The target, ribosomal silencing factor RsfS from Alphaproteobacteria: MNIQAASATSNTSPTKKSKFKESSDTLLNCIIKSLSENKAEDITTIDLRGRTSIGDFMVVASGRSTRQVSSISQKLVDILKTDLGRLSKVEGKDAGDWVLIDTGDIIVHVFRPEVREFYQIEKMWAPMDHK

The starting binder, a 79-residue minibinder: QKKKSPEGPPRLIVYVQEMLDIIGNLLEEKAEDSEELRKIYKEYEEKKEEFKEKYEKNELNDEEARKIMKDLAKIRKRL

In silico complex, binder last:
Amino acid sequence: MNIQAASATSNTSPTKKSKFKESSDTLLNCIIKSLSENKAEDITTIDLRGRTSIGDFMVVASGRSTRQVSSISQKLVDILKTDLGRLSKVEGKDAGDWVLIDTGDIIVHVFRPEVREFYQIEKMWAPMDHK
Amino acid sequence: QKKKSPEGPPRLIVYVQEMLDIIGNLLEEKAEDSEELRKIYKEYEEKKEEFKEKYEKNELNDEEARKIMKDLAKIRKRL
């Protein structure tokens, strides 16, 4: 009477092509390129690593009109999806004064210039450069 | 305790917390005791408490967080 440990045939290493997330630097470069190509102005990048856990970078940029702010934001969302497979959460696009685009590792803000000056959110985590 | 976590825009909630910390530090740096600073401190404390209550009650959505941010930005500009 032979007792067999059954089914050693589960050599199932399905060759899943798992896609590793691109680095934050690659994502950052894609974001800056998209903002620049779509005529965003005053593009500023802030390194958040070691300061807060909300992300790796914050990017702040301006659009000259409500419509341009919305267009810049939509173009960014679209290119991150098509080129990097990254889905973004977008808040404030309809109003077009302050759009927040959460790409996961990087948070992007697109402002009208006067609204950007009012909030000055990039100064909340500016480098601690004291002189 | 937040059983219904604020599943809205958690980024803005963090921004409110950071702004509150910044304003609190600015107020501490002002060693003087003036009527204007007492009024600013009172407004700051009221906004801090409003944020705390709404956060604990899970009542912060994007609109509420943006409203609080606007009020805090006004307070910061007076400092």
């Amino acid at each position: 009477m032979n007792i067999q440990a059954a089914s050693a045939t589960s050599n199932t290493s399905p060759t899943k092509k798992s896609k590793f997330k691109e680095s934050s630097d690659t994502l950052l470069n894609c974001i800056i390129k998209s903002l620049s190509e779509n005529k965003a102005e005053d593009i500023t990048t802030i390194d958040l690593r070691g300061r807060t856990s909300i992300g790796d970078f914050m990017v702040v940029a301006s659009g000259r009109s409500t419509r341009q702010v919305s267009s810049i934001s939509q173009k960014l969302v679209d290119i991150l999806k098509t080129d990097l497979g990254r889905l973004s959460k977008v808040e404030g696009k309809d109003a077009g004064d302050w759009v927040l685009i959460d790409t996961g590792d990087i948070i992007v803000h697109v402002f009208r210039p006067e609204v950007r000056e009012f909030y000055q959110i990039e100064k909340m985590w500016a480098p601690m450069d004291h002189k | 305790q937040k059983k219904k976590s604020p599943e809205g825009p958690p980024r803005l909630i963090v921004y409110v917390q950071e702004m509150l910390d910044i304003i609190g530090n600015l107020l501490e740096e002002k060693a003087e005791d003036s009527e204007e600073l007492r009024k600013i401190y009172k407004e700051y404390e009221e906004k801090k408490e409003e944020f705390k209550e709404k956060y604990e009650k899970n009542e912060l959505n994007d609109e509420e967080a943006r409203k609080i941010m606007k009020d805090l930005a006004k307070i910061r500009k007076r400092l």

The site combined target strand residues (K89, E91, W98, L100, D102, I107), a loop containing T52 and I54, and a helical patch from F118 to W125. From the binder's first helix, R11 formed a salt bridge with D102, L12 lay against W98 and L100, and E18, M19 and I22 met M124. From its third helix, R66 hydrogen-bonded to the target backbone, while K70, A73, K74 and K77 gathered around F118.

All structures and binding changes here came from computation, with nothing measured in the lab. Each variant was compared with its parent sequence, the best design up to that point.

K77->M was predicted to impair binding. The binder's lysine had rested on target F118, whereas methionine touched Q120 in a shifted pose. Elsewhere, binder L12 left W98 and R66 lost its hydrogen bond to the E91 backbone, so the cost may have come from the wider rearrangement.

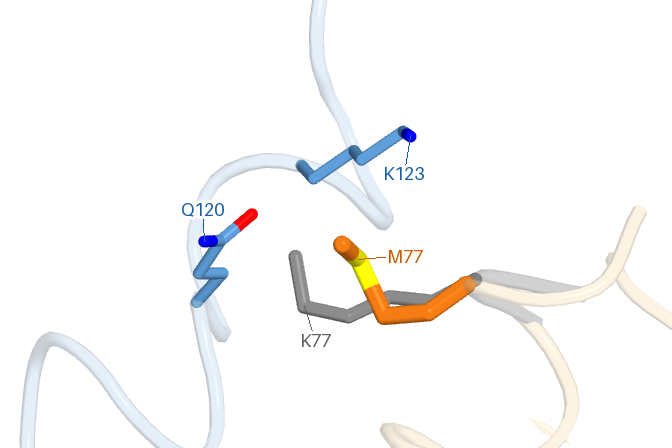
K77->M near target Q120 and K123, with the old binder laid onto the new pose, the old side chain gray, the new one orange and target residues blue. Each close-up shows one of several predicted models, with close polar atoms joined by dashes; a bond that most other predictions lack is treated as absent in the text.

With L12->A, computed binding went down sharply. Leucine had covered target W98 and L100, but alanine reached neither and made only a backbone hydrogen bond to E91 as the pose moved. A methyl group was probably too small for this hydrophobic surface.

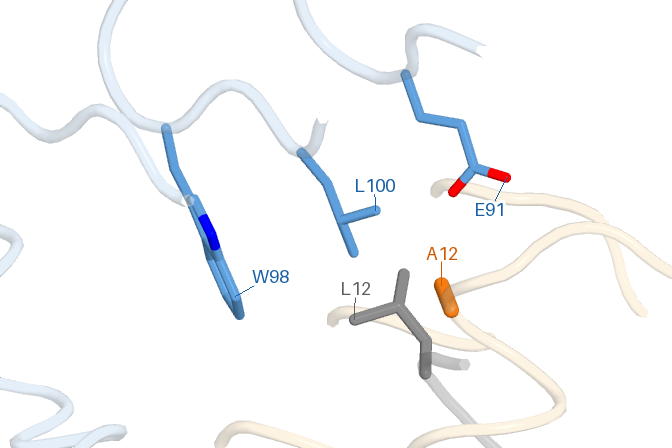
L12->A with target E91, W98 and L100.

R11->Y made the binder far less likely to bind, by the model. Arginine had paired with target D102, touched I107 and hydrogen-bonded to the backbone of I54 and G104. The tyrosine variant could not be placed reliably, but a neutral, rigid ring would be a poor substitute in that charged network.

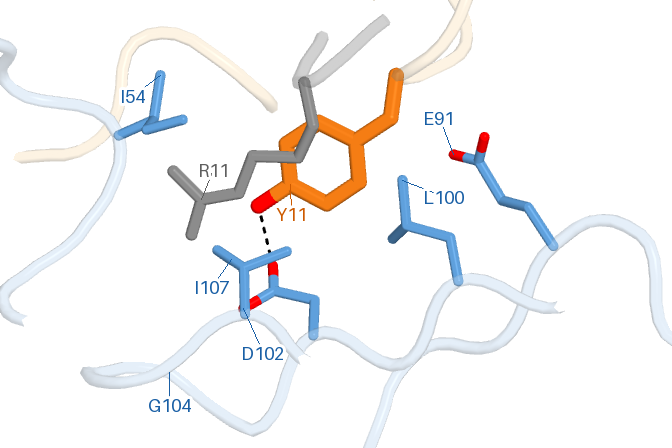
R11->Y with target residues including I54, D102, G104 and I107.

D62->L was expected to reduce affinity. The binder's aspartate had sat near target E91, another negative charge, and leucine kept the contact without the repulsion. However, binder R66 lost its bond to the E91 backbone and A73 left F118, which may have outweighed any relief.

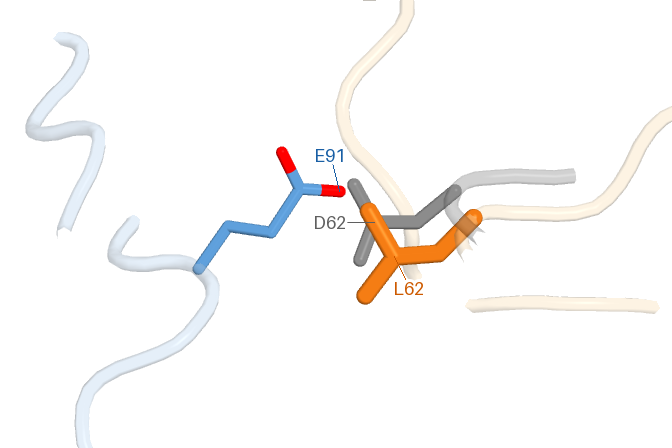
D62->L beside target E91.

Computed binding also fell with A73->Q. Alanine had simply touched target F118, while glutamine contacted both F118 and Y119 and hydrogen-bonded to their backbone. Across the interface, binder L12 lost L100 and E18 lost M124. The new polar bonds apparently did not make up for those losses.

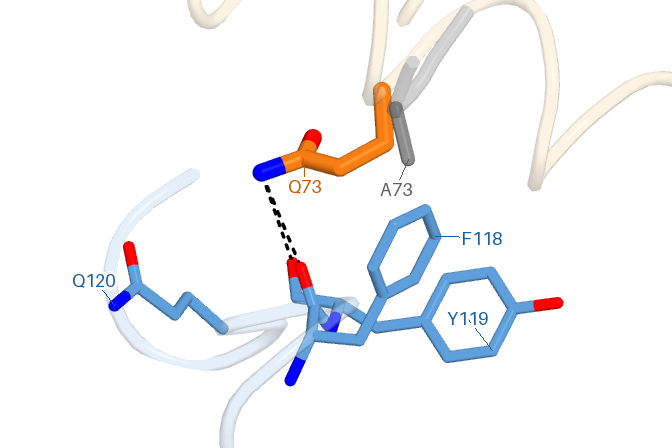
A73->Q with target F118, Y119 and Q120.

I22->M + R76->L was less likely to bind, by the model. Methionine preserved the contact with target M124. Arginine had only grazed Y119, Q120 and M124, and leucine found no lasting partner. Binder L12 also came away from W98, but neither replacement could be blamed individually.

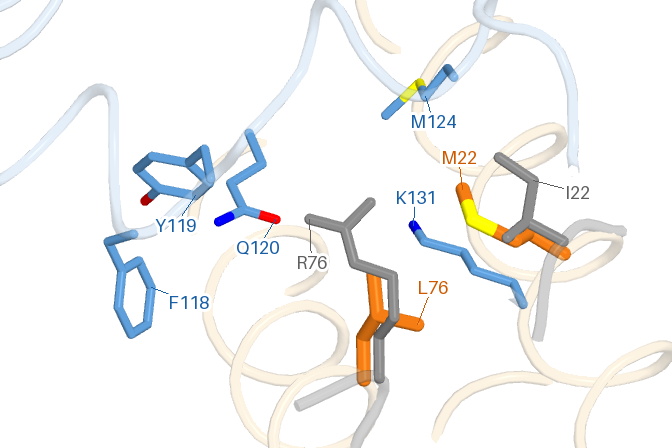
I22->M + R76->L with target residues including Y119, Q120 and M124.

L12->I was predicted to improve binding, and this variant became the parent sequence. Isoleucine kept target W98 and gave up L100, which binder Y15 now covered. Binder residues 11 and 12 both formed backbone hydrogen bonds to E91, though R11 released I54 and G104. Isoleucine, which branches closer to the backbone, may have seated the helix differently while retaining the bulk that alanine lacked.

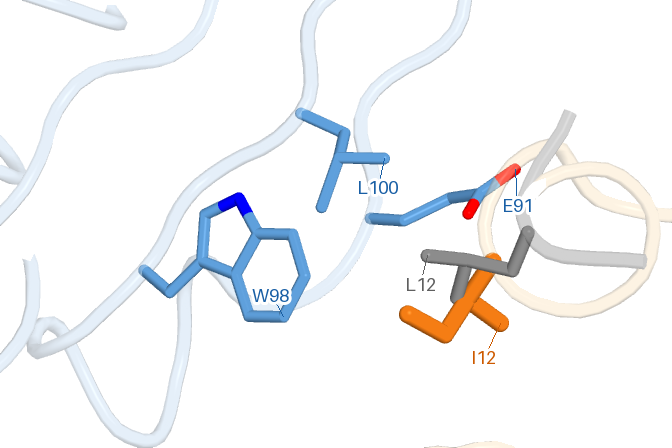
L12->I with target E91, W98 and L100.

K3->L was expected to enhance affinity and joined I12 in the parent sequence. In the binder's N-terminal loop, lysine had made no persistent contact. Leucine met target L87, and nearby binder P6 settled against S88, K89 and D102. A hydrophobic contact plausibly helped draw this loop onto the target.

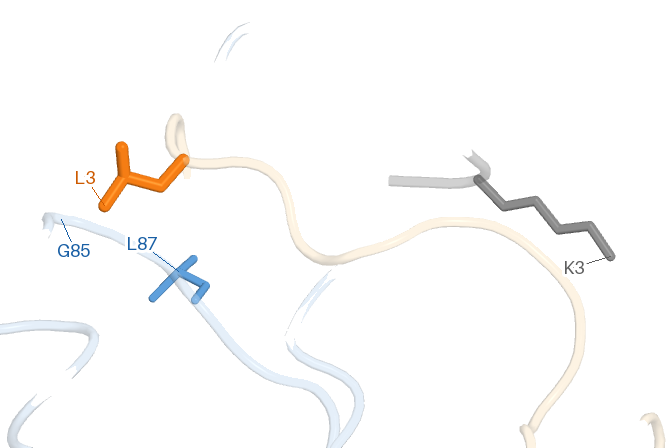
K3->L near target G85 and L87, with the old binder laid onto the new pose.

K70->P was predicted to impair binding severely. Lysine had lain against target F118, and with proline no dependable complex emerged. Proline lacks the backbone NH that a helix uses for hydrogen bonding, so it probably distorted the binder's third helix as well as removing that contact.

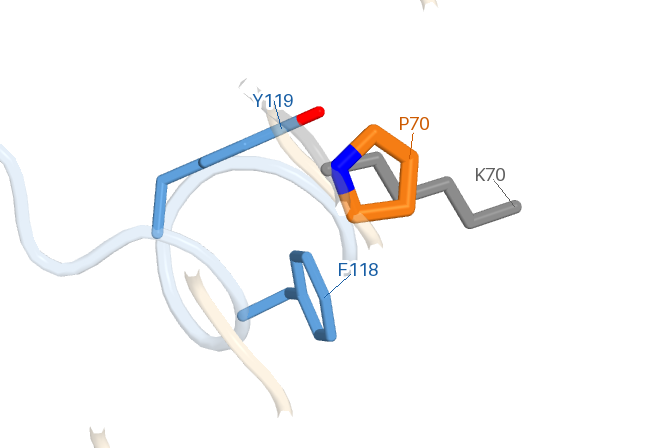
K70->P near target F118 and Y119, with the variant laid onto the earlier design's pose.

For P6->A + I12->R, computed binding dropped steeply. Proline had touched target S88, K89 and D102 through G104, none of which alanine held. Arginine still reached W98 and hydrogen-bonded to its backbone, while binder R66 lost its bonds to the backbone of both W98 and E91. Either the lost loop contacts or a charge on the hydrophobic surface could have been responsible.

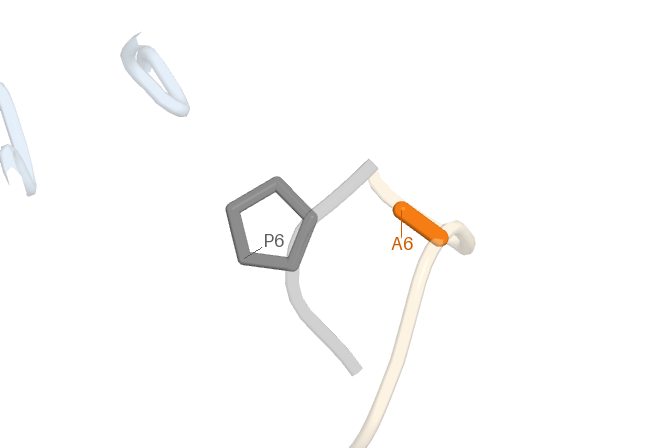
P6->A, with the old binder laid onto the new pose and no target residue close enough to draw.

L26->P left the binder less likely to bind, by the model. Neither residue held a steady contact with the target, and little changed elsewhere, although binder P6 lost K89. The likeliest cause was indirect, with proline disturbing the first helix.

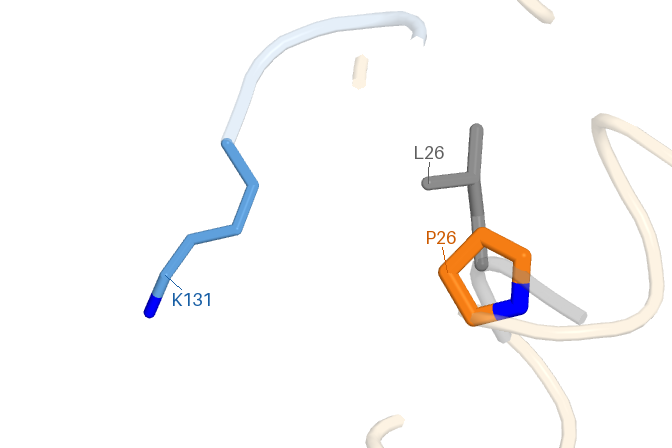
L26->P with target K131.

S5->F left computed binding essentially unchanged. The binder's serine had just brushed target L87, whereas phenylalanine spread over L87, S88 and K89. The contacts did not explain why the extra surface brought no gain, and S5 was kept.

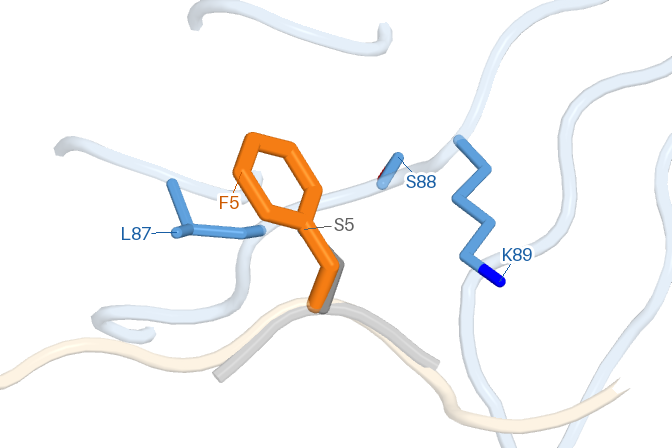
S5->F with target L87, S88 and K89.

I12->V was expected to reduce affinity. Valine retained the backbone hydrogen bond to target E91 but no longer reached W98, and binder L3 and P6 lost contacts along L87 to K89. Valine branches like isoleucine but is one carbon shorter, which suggested that reach mattered here, as it had with alanine.

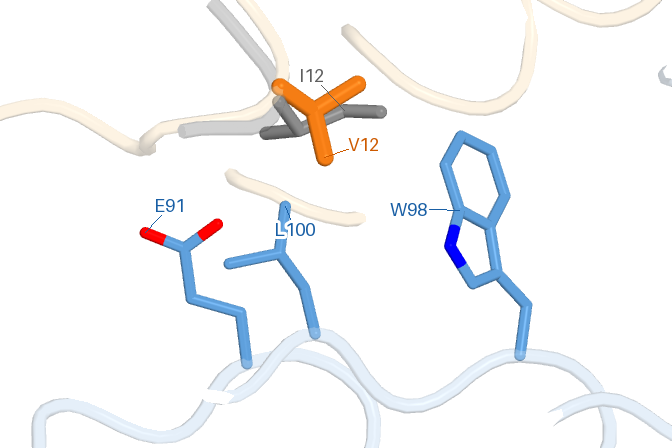
I12->V with target E91, W98 and L100.

M19->A + A73->V was more likely to bind, by the model, and both replacements entered the parent sequence. Residue 19 still touched target M124 despite shrinking, while residue 73 moved from F118 and Y119 to Q120 and M124. The pose shifted, bringing binder R11 against K89 and E91 and removing contacts made by L3 and P6. Trimming one helix and enlarging the other may have improved the fit around M124, but neither replacement was tried alone.

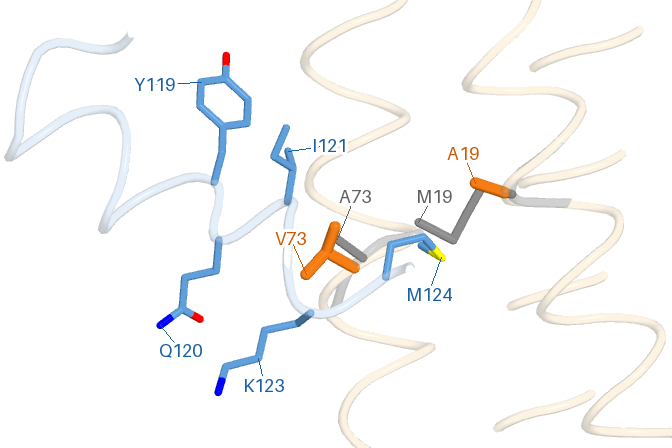
M19->A + A73->V near target Y119, Q120 and M124, with the old binder laid onto the new pose.

R76->W had no appreciable effect on predicted binding, so R76 stayed. Arginine had touched target M124, and the broad indole added Q120 and K123. The pose moved again, returning binder L3 to L87 but taking R11 off K89 and its packing with E91. Gains and losses may have cancelled.

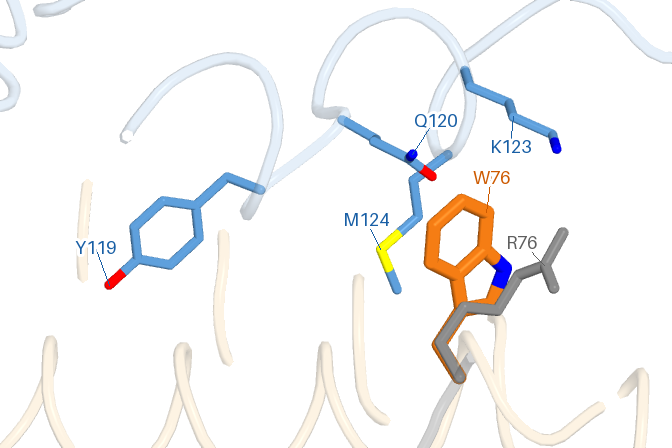
R76->W near target Q120, K123 and M124, with the old binder laid onto the new pose.

Computed binding went down with R11->M. Methionine kept the backbone hydrogen bond to target E91, added contacts with V90 and L100, and removed a positive charge near K89. It could not form the salt bridge with D102, however, and binder Y15 lost its hydrogen bond to the same aspartate. Together with the tyrosine variant, this pointed to the value of arginine's charge.

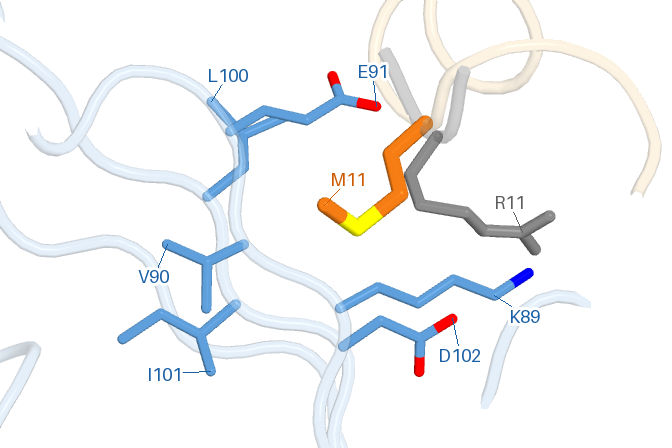
R11->M with target residues including K89, E91, L100 and D102.

V14->P was expected to reduce affinity greatly. Valine had no stable target contact in this parent, and proline gained one with I54. Yet binder Y15 lost its bond to D102, E18 left I54 and A19 left M124. Proline probably deformed the helix that presented all these side chains.

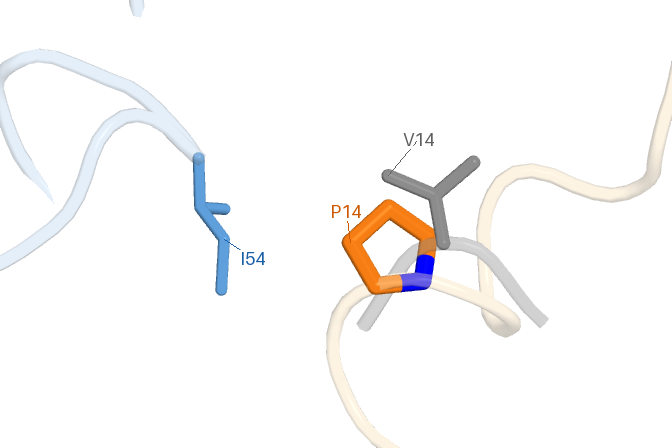
V14->P beside target I54.

The best design carried K3->L + L12->I + M19->A + A73->V. It had a confidently modelled interface and was far more likely to bind than the starting sequence, by the model.

Its sequence: QKLKSPEGPPRIIVYVQEALDIIGNLLEEKAEDSEELRKIYKEYEEKKEEFKEKYEKNELNDEEARKIMKDLVKIRKRL

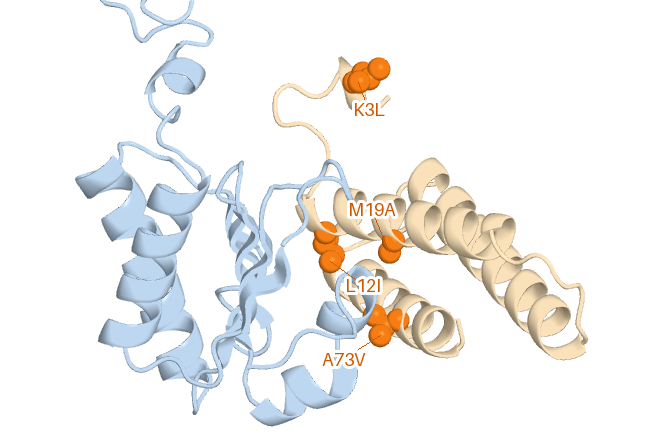
The final complex, with the target pale blue, the binder pale orange and the side chains that differ from the start as orange spheres.

Against the target's strands, the predictions favored arginine at binder position 11 to pair with D102, and a hydrophobic residue at 12 long enough to reach W98, with isoleucine the best of those tried. In the final model, binder Y15 covered I54, L100 and I107 while hydrogen-bonding to D102, and R66 held the backbone of E91 and W98, although neither position was varied.

On the target's helical patch, the predictions favored small nonpolar residues, alanine at 19 and valine at 73 taken together, which joined binder I22 and I23 around M124. Binder K70 lay against F118 and Y119, and K77 hydrogen-bonded to Q120. Leucine at 3 helped when introduced, though its contact with L87 was absent from the final pose.

The predictions argued against proline within either contacting helix, neutral replacements for R11, shorter side chains at 12, leucine at 62, glutamine at 73 and methionine at 77. Large aromatics at 5 and 76 added contact without improving computed binding.